The target is a bacterial peptidyl-prolyl cis-trans isomerase.

Target sequence: MTALKLEDTQVGTGPEAITGDTVEVHYIGRLADGKQFDTSCDRGQPFSFRLGAGQVIPGWDSGIVGMKVGGKRRLFIPANLAYGAASPSPDIPANSPLIFDVELLKVTKP

Starting nanobody, numbered sequentially along the chain: QVQLVESGGGLVQAEGSLRLSCLVSGDITYIIYMGWYRQAPGKQREFVARITWLGSTKYADSVRGRFTISKDNSKKTLYLQMGSLQPEDTAVYYCRLRARGDYWGQGTQVTVSS

Computed backbone of the complex, before any changes:
Amino acid sequence: MTALKLEDTQVGTGPEAITGDTVEVHYIGRLADGKQFDTSCDRGQPFSFRLGAGQVIPGWDSGIVGMKVGGKRRLFIPANLAYGAASPSPDIPANSPLIFDVELLKVTKP
Amino acid sequence: QVQLVESGGGLVQAEGSLRLSCLVSGDITYIIYMGWYRQAPGKQREFVARITWLGSTKYADSVRGRFTISKDNSKKTLYLQMGSLQPEDTAVYYCRLRARGDYWGQGTQVTVSS
Repeated sequence: MTALKLEDTQVGTGPEAITGDTVEVHYIGRLADGKQFDTSCDRGQPFSFRLGAGQVIPGWDSGIVGMKVGGKRRLFIPANLAYGAASPSPDIPANSPLIFDVELLKVTKP
Repeated sequence: QVQLVESGGGLVQAEGSLRLSCLVSGDITYIIYMGWYRQAPGKQREFVARITWLGSTKYADSVRGRFTISKDNSKKTLYLQMGSLQPEDTAVYYCRLRARGDYWGQGTQVTVSS
């Protein structure tokens, strides 16, 4: 896998997320073999960030643009748009592609 | 240019507490994780804790339950809350930021007296 792939599992009906917006999401992160490594649900609250600002991995900054609130999207992220060679833990080997299921909950305009 | 500046070190008695801060200056994007490492005299630098861009944390066994890593993205600051300090925690503590590049701070001295 060498390119970002997006699959909308549910198209939202609310505001569209564009670069510069602050967004709130729920997510589940998995390795290519399906093993979950992280989820916002275990923390009991959504994850918030400014879209396109480099606060998240490149695959998120590119892959979440265009989602509408209420939508759900699966992101298939090649390693070079995720962690590359820089493994953050033994559970995520170097050069791992990642799969995120993302639900867009809120968009706040700048 | 990107710089990491640690602060909050000092001398403290055993069972005491300290809070270390690491201020990130300069433009850096796509941070994968930030962390704390320490080096005691005559020893190799060792991992203490790290926090990913998603907020997932990991700790060395020797500090688990006593230290807490956190970050404040709005202030571009990484923290290490150190409790129940012991003389073996005495070391220079270094902030690390891993993005496309690998950046280290200059270190701050923590000395725990008995």

Every structure and effect described here is predicted, and none rests on a binding measurement.

What do I32L and S56T together do to the starting nanobody?

Prediction: Predicted binding is reduced. In the binder's CDR1 loop, Leu32 rests against target Tyr83 as isoleucine did. In CDR2, Thr56 forms a hydrogen bond to target Asp38, which serine only grazed. These contacts do not explain the loss, and the starting design remains the current lead.

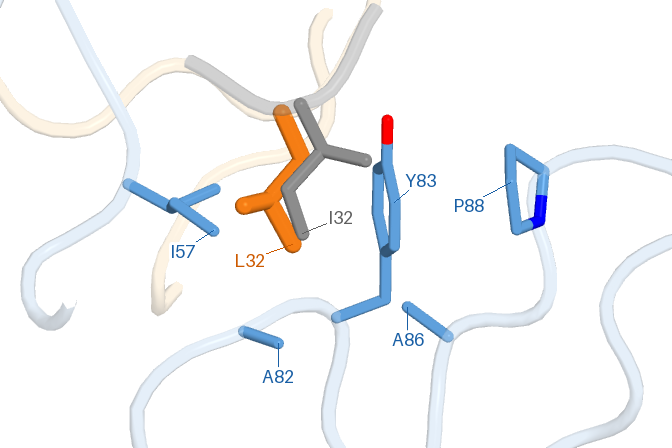
I32L beside target Tyr83 and Pro88, with the old side chain in gray, the new one in orange and target residues in blue. Only one of the repeated predictions is pictured each time, with dashes for its possible hydrogen bonds; some don't hold up in repeat predictions, and the text doesn't count them.

How does the binder fare with L54I in CDR2 and R98K in CDR3?

Prediction: It is predicted to bind more weakly. Ile54 keeps leucine's contacts with target Tyr27 and Phe47, adding Trp60 and a backbone hydrogen bond to Arg43. The shorter Lys98, however, hardly reaches target Ala86, where arginine rested. Either replacement could be responsible, and neither is kept.

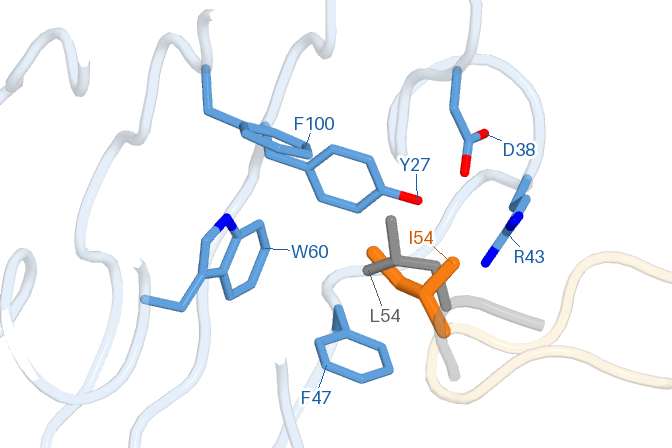
L54I among target Tyr27, Arg43, Phe47 and Trp60.

What about L54V with K58R, both in CDR2?

Prediction: The predicted effect is strongly negative. In the current lead, Leu54 lies against target Tyr27 and Phe47, and Lys58 against target Pro90. The variant cannot be placed reliably, so its contacts are unknown. Valine may be too short for those aromatic rings, though Arg58 could also contribute.

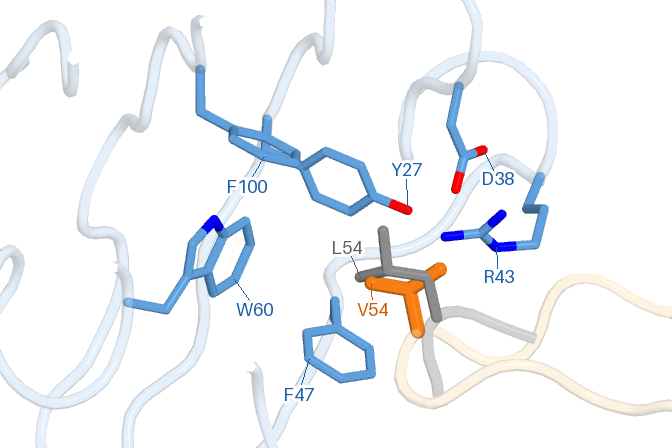
L54V near target Tyr27, Phe47 and Phe100.

What happens with the neighboring CDR2 replacements G55N and S56R?

Prediction: Predicted binding is improved. Where serine only brushed the surface, Arg56 forms a salt bridge with target Asp38 and a hydrogen bond to the backbone of target Thr39. Asn55, like glycine, makes little contact. Arginine's reach and charge plausibly outweigh both its closeness to the target's positive Arg43 and some lost CDR1 contacts around target Gly54, although this trial cannot separate the replacements. Both enter the current lead.

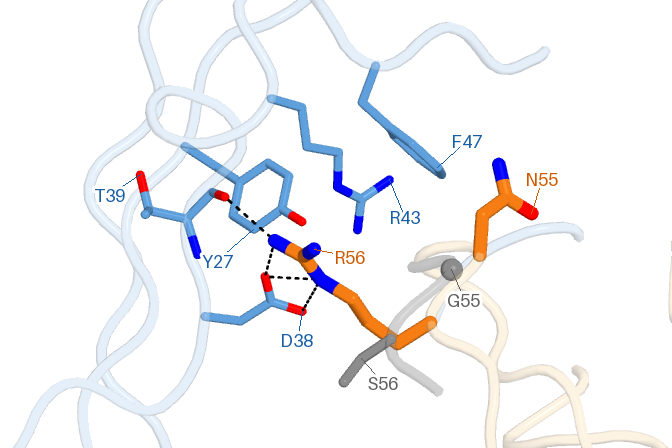
S56R and G55N with target Asp38, Thr39, Arg43 and Phe47.

How does CDR2 respond to R50N and W53G?

Prediction: The variant is predicted to bind far more weakly, and its position on the target is uncertain. In the current lead, Arg50 hydrogen-bonds to the backbone of target Pro88. Binder Trp53 sits among target Val56, Ile57, Trp60, Tyr83 and Phe100, with a hydrogen bond to Tyr83. Glycine would presumably leave that hydrophobic pocket empty, while asparagine may fall short of Pro88.

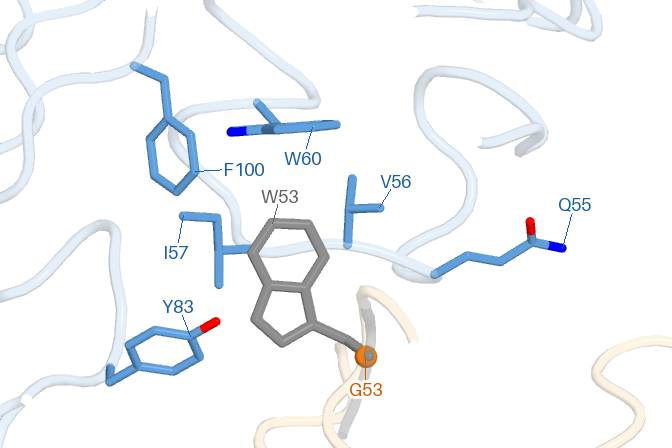
W53G amid target Val56, Ile57, Trp60 and Tyr83.

What does Y30F in CDR1 do on its own?

Prediction: Predicted binding is essentially unchanged. Binder Tyr30 touches target Pro58, whereas Phe30 lies along target Gln55, Val56 and Ile57. An aromatic ring without the hydroxyl seems to serve about equally well in this setting. The current lead keeps tyrosine.

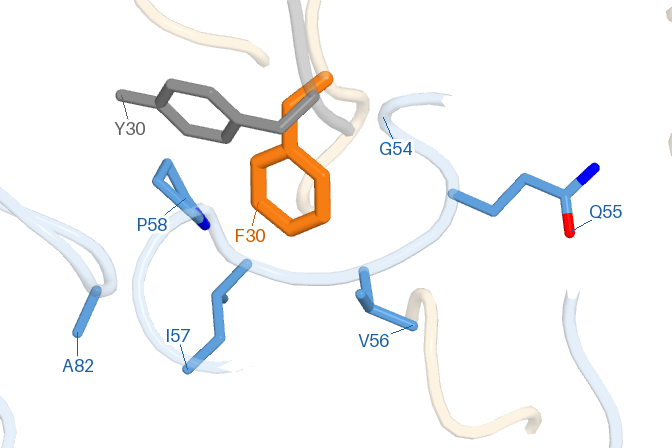
Y30F alongside target Gln55, Val56, Ile57 and Pro58.

And if Y30F is combined with R56A?

Prediction: The predicted effect is negative. Phe30 meets target Pro58 as tyrosine did, but Ala56 gives up the salt bridge to target Asp38 and the hydrogen bond to target Thr39. Since Y30F alone is roughly neutral, losing the binder's arginine is the likely cause.

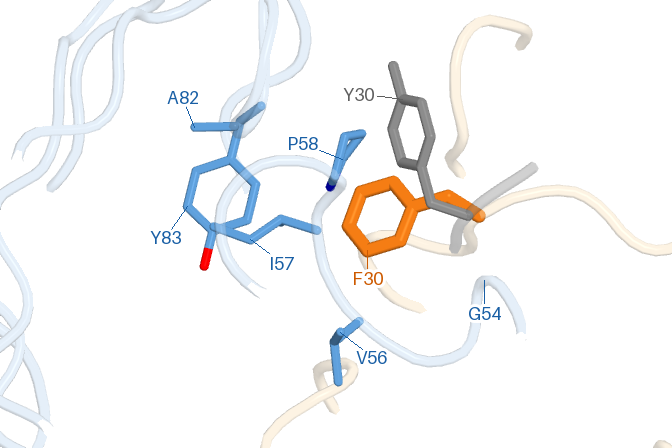
Y30F near target Gly54, Ile57 and Pro58.

What comes of placing tryptophan in two loops, with Y33W and L54W?

Prediction: Predicted binding is sharply reduced, and no dependable complex emerges. The current lead sets Tyr33 against target Pro88 and fits Leu54 among target Tyr27, Asp38, Phe47 and Trp60. A bulky double ring may crowd either site, but the two effects cannot be told apart.

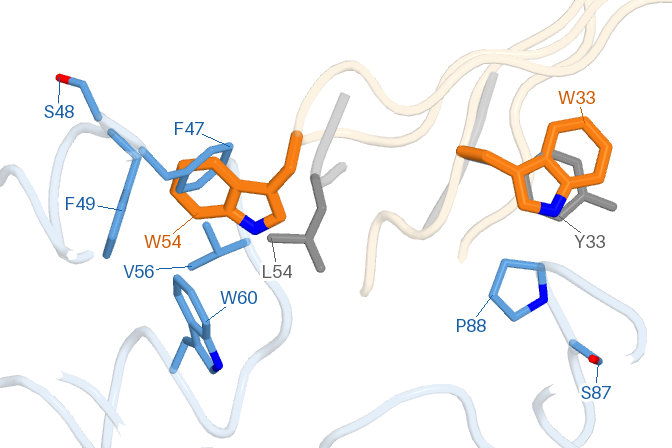
L54W and Y33W laid onto the earlier design's pose, near target Phe47, Trp60 and Pro88.

How do I28V in CDR1 and R98M in CDR3 affect the binder?

Prediction: It is predicted to bind more tightly. Neither Ile28 nor Val28 has a lasting contact with the target. Met98 rests on target Ala86 as arginine did, and an uncharged chain may better suit that small nonpolar partner. Binder Thr29 and Tyr30 also regain their contacts with target Gly54, including Tyr30's backbone hydrogen bond. Either replacement could account for the gain, and both join the current lead.

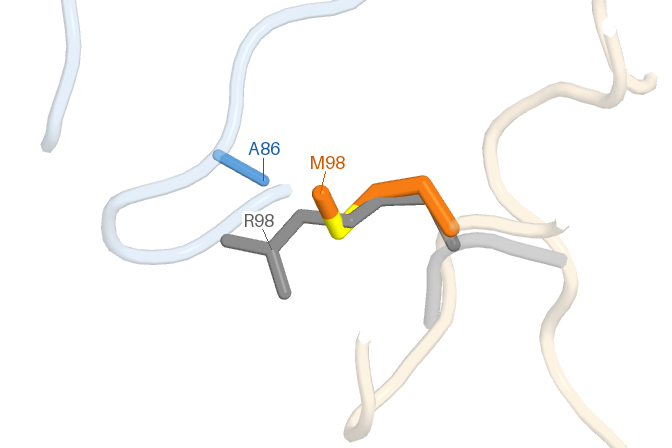
R98M next to target Ala86.

What is the effect of R56H alone?

Prediction: Predicted binding is greatly reduced. In the current lead, Arg56 now forms salt bridges with both Asp38 and Asp42 of the target. His56 hydrogen-bonds to target Asp38 and Arg43, but it is shorter and mostly neutral. Its hydrogen bonds apparently cannot stand in for the lost charge pairing.

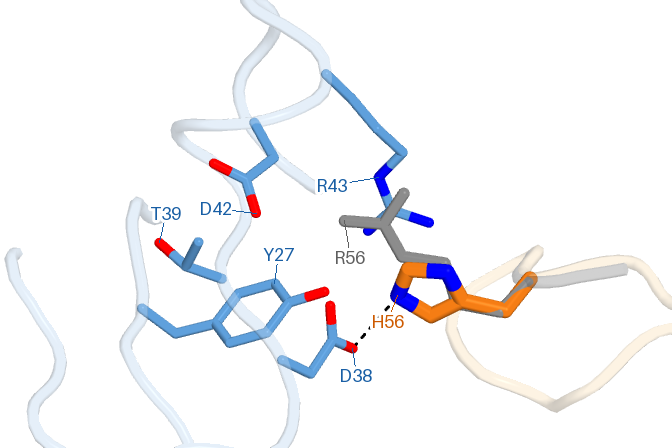
R56H facing target Asp38, Thr39, Asp42 and Arg43.

How does CDR1 take Y30P and I31L?

Prediction: The variant is predicted to bind much more weakly, and in a different pose. Binder Tyr30 had been hydrogen-bonded to target Gly54 and Asp61, whereas Pro30 lands on target Phe47, Phe49 and Gln55. Leu31 loses isoleucine's faint touch on target Gly54. Proline restricts the backbone and lacks an amide hydrogen, which may disrupt the loop's fit.

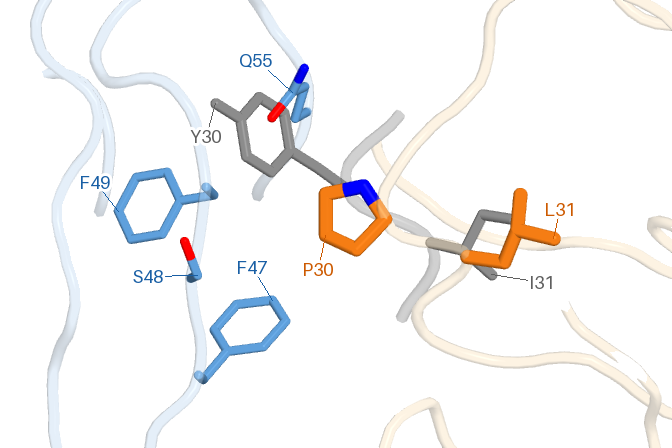
Y30P and I31L by target Phe47, Phe49 and Gln55, with the old binder laid onto the new pose.

What does R56Q do in CDR2?

Prediction: Its predicted effect is negative. Gln56 still reaches target Asp38, but without arginine's salt bridges or its hydrogen bond to target Thr39. A long polar side chain appears insufficient here, which again suggests that this acidic patch favors a positive charge.

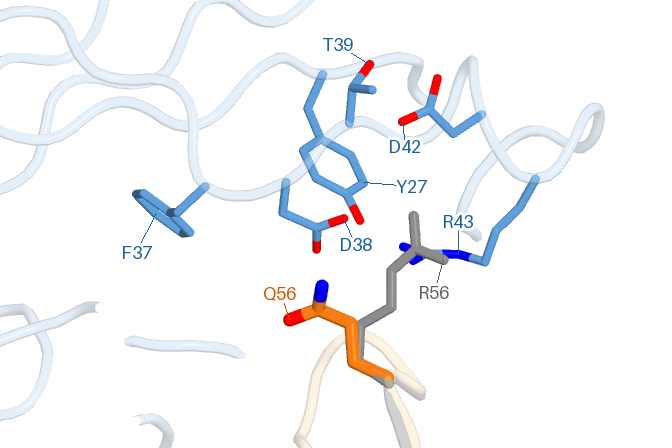
R56Q with target Asp38, Thr39 and Asp42.

What follows from Y30R and Y33W in CDR1?

Prediction: Predicted binding is steeply reduced. Arg30 keeps the backbone hydrogen bond to target Gly54 and gains a salt bridge with Asp61, but loses tyrosine's packing against target Val56 and Ile57. Trp33 stays on target Pro88, while binder Ile32 slips off it. Lost nonpolar contact may outweigh the new charge pair, though neither replacement is tested alone.

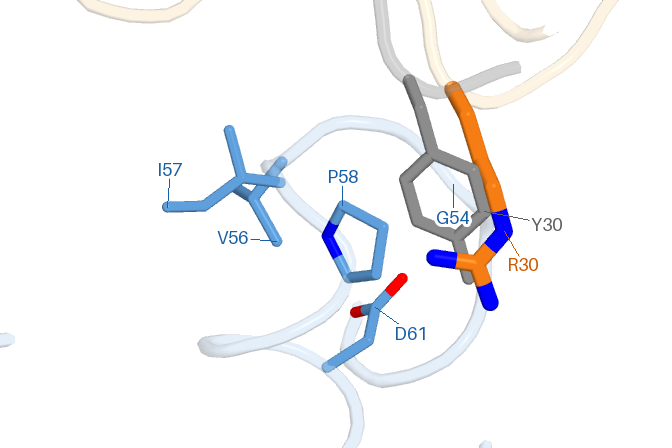
Y30R beside target Gly54, Pro58 and Asp61.

How does the single CDR2 replacement W53V turn out?

Prediction: The nanobody is predicted to bind far more weakly, with no trustworthy placement on the target. Binder Trp53 spans target Phe47, Val56, Ile57, Trp60, Tyr83 and Phe100. Valine is also hydrophobic, but it is much smaller and cannot supply the hydrogen bond to Tyr83. This pocket seems to require more than nonpolar character alone.

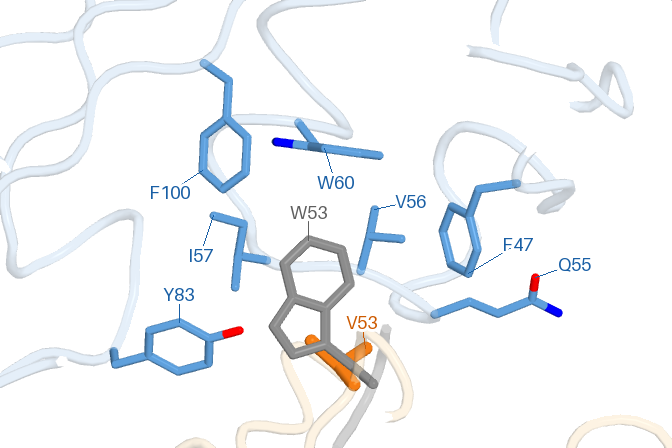
W53V surrounded by target Phe47, Val56, Ile57, Trp60 and Tyr83.

What does K58Y do farther along CDR2?

Prediction: The predicted effect is positive. Lys58 only skimmed target Pro90, whereas Tyr58 settles against target Ser89. Binder Arg50 also gains packing with target Pro88, and binder Leu54 with target Phe100. A broad ring probably offers this target loop a better surface than flexible lysine does. Tyr58 becomes part of the current lead.

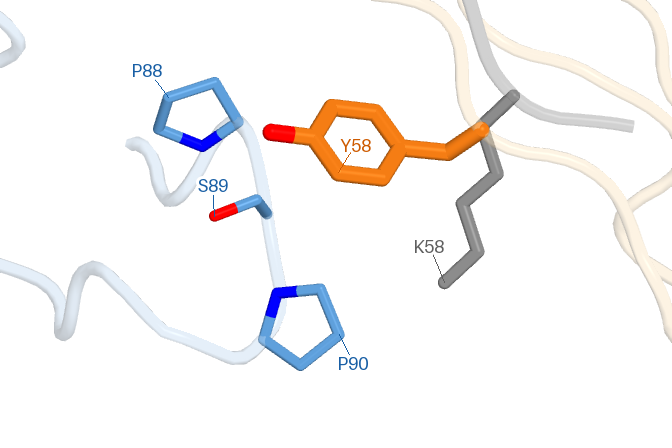
K58Y along target Pro88, Ser89 and Pro90.

What happens when W53L is paired with R56D?

Prediction: Predicted binding is heavily reduced, and the variant has no well-defined bound position. Leucine would fill less of the pocket occupied by binder Trp53 and lose the hydrogen bond to target Tyr83. Asp56 would put a negative charge near target Asp38 and Asp42, arginine's former partners. Both replacements plausibly contribute.

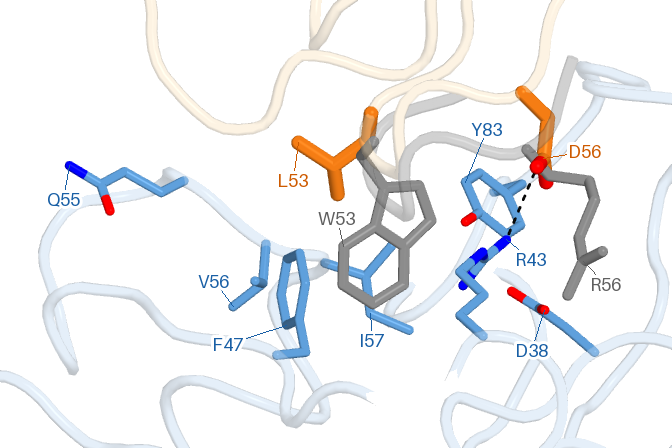
W53L and R56D with target Asp38, Arg43, Phe47 and Tyr83.

How do Y30N and R56S compare with the current lead?

Prediction: Their predicted effect is strongly negative. Asn30 keeps the backbone bond to target Gly54 and adds a hydrogen bond to the backbone of target Val56, but loses much of the ring's packing. Ser56 trades arginine's salt bridges for hydrogen bonds to target Asp38 and Arg43. Together, these small polar side chains seem poor substitutes for a ring and a charge.

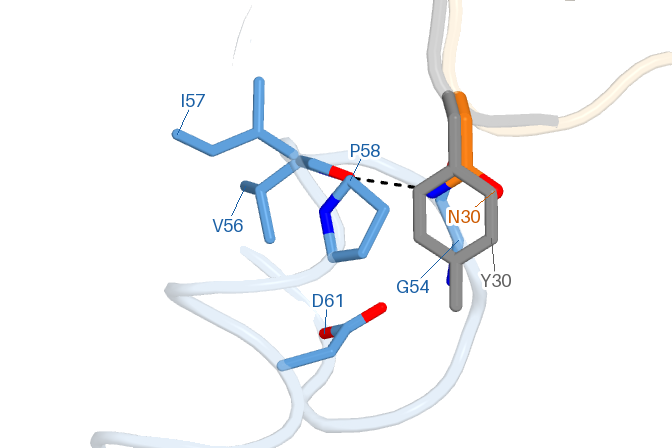
Y30N near target Gly54, Val56 and Pro58.

The best design overall carries I28V, G55N, S56R, K58Y and R98M. It has a confidently modelled interface and is predicted to bind far more tightly than the starting nanobody.

Final sequence: QVQLVESGGGLVQAEGSLRLSCLVSGDVTYIIYMGWYRQAPGKQREFVARITWLNRTYYADSVRGRFTISKDNSKKTLYLQMGSLQPEDTAVYYCRLMARGDYWGQGTQVTVSS

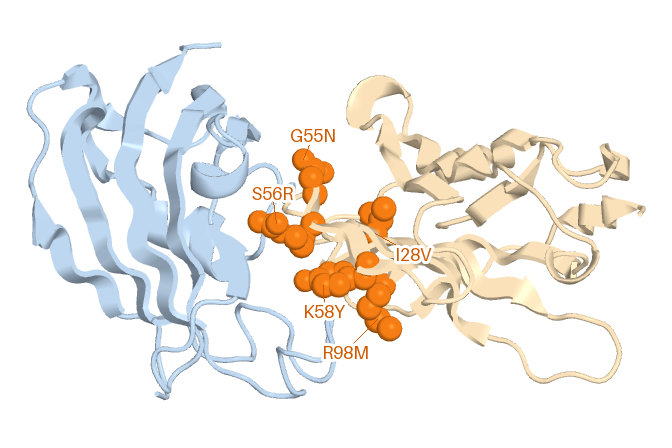
The whole final complex, with the target in pale blue, the binder in pale orange and side chains that differ from the start as orange spheres.

For this target, the predictions favor a binder built around a large aromatic residue and a positive charge in CDR2. Trp53 fills the hydrophobic pocket and hydrogen-bonds to target Tyr83, while Arg56 pairs with target Asp38 and Asp42. Single replacements support both choices, as well as Tyr58 against target Ser89. Leucine appears to suit binder position 54, beside target Tyr27 and Phe47, though its alternatives appear only alongside other replacements.

In CDR1, the predictions favor an aromatic ring at position 30, lying along the target from Gly54 to Pro58, with tyrosine and phenylalanine about equal where compared. Binder Ile32 and Tyr33, joined by Arg50, cover target Pro88. Binder Val28, Asn55 and Met98 belong to favorable pairs, but their individual value is unresolved.

The predictions argue against shrinking binder Trp53 or making position 56 neutral or acidic. Less directly, they disfavor proline or other nonaromatic residues at binder position 30 and tryptophan at 33 or 54. Above all, they favor preserving the aromatic packing and Arg56's salt bridges over trading them for new polar contacts.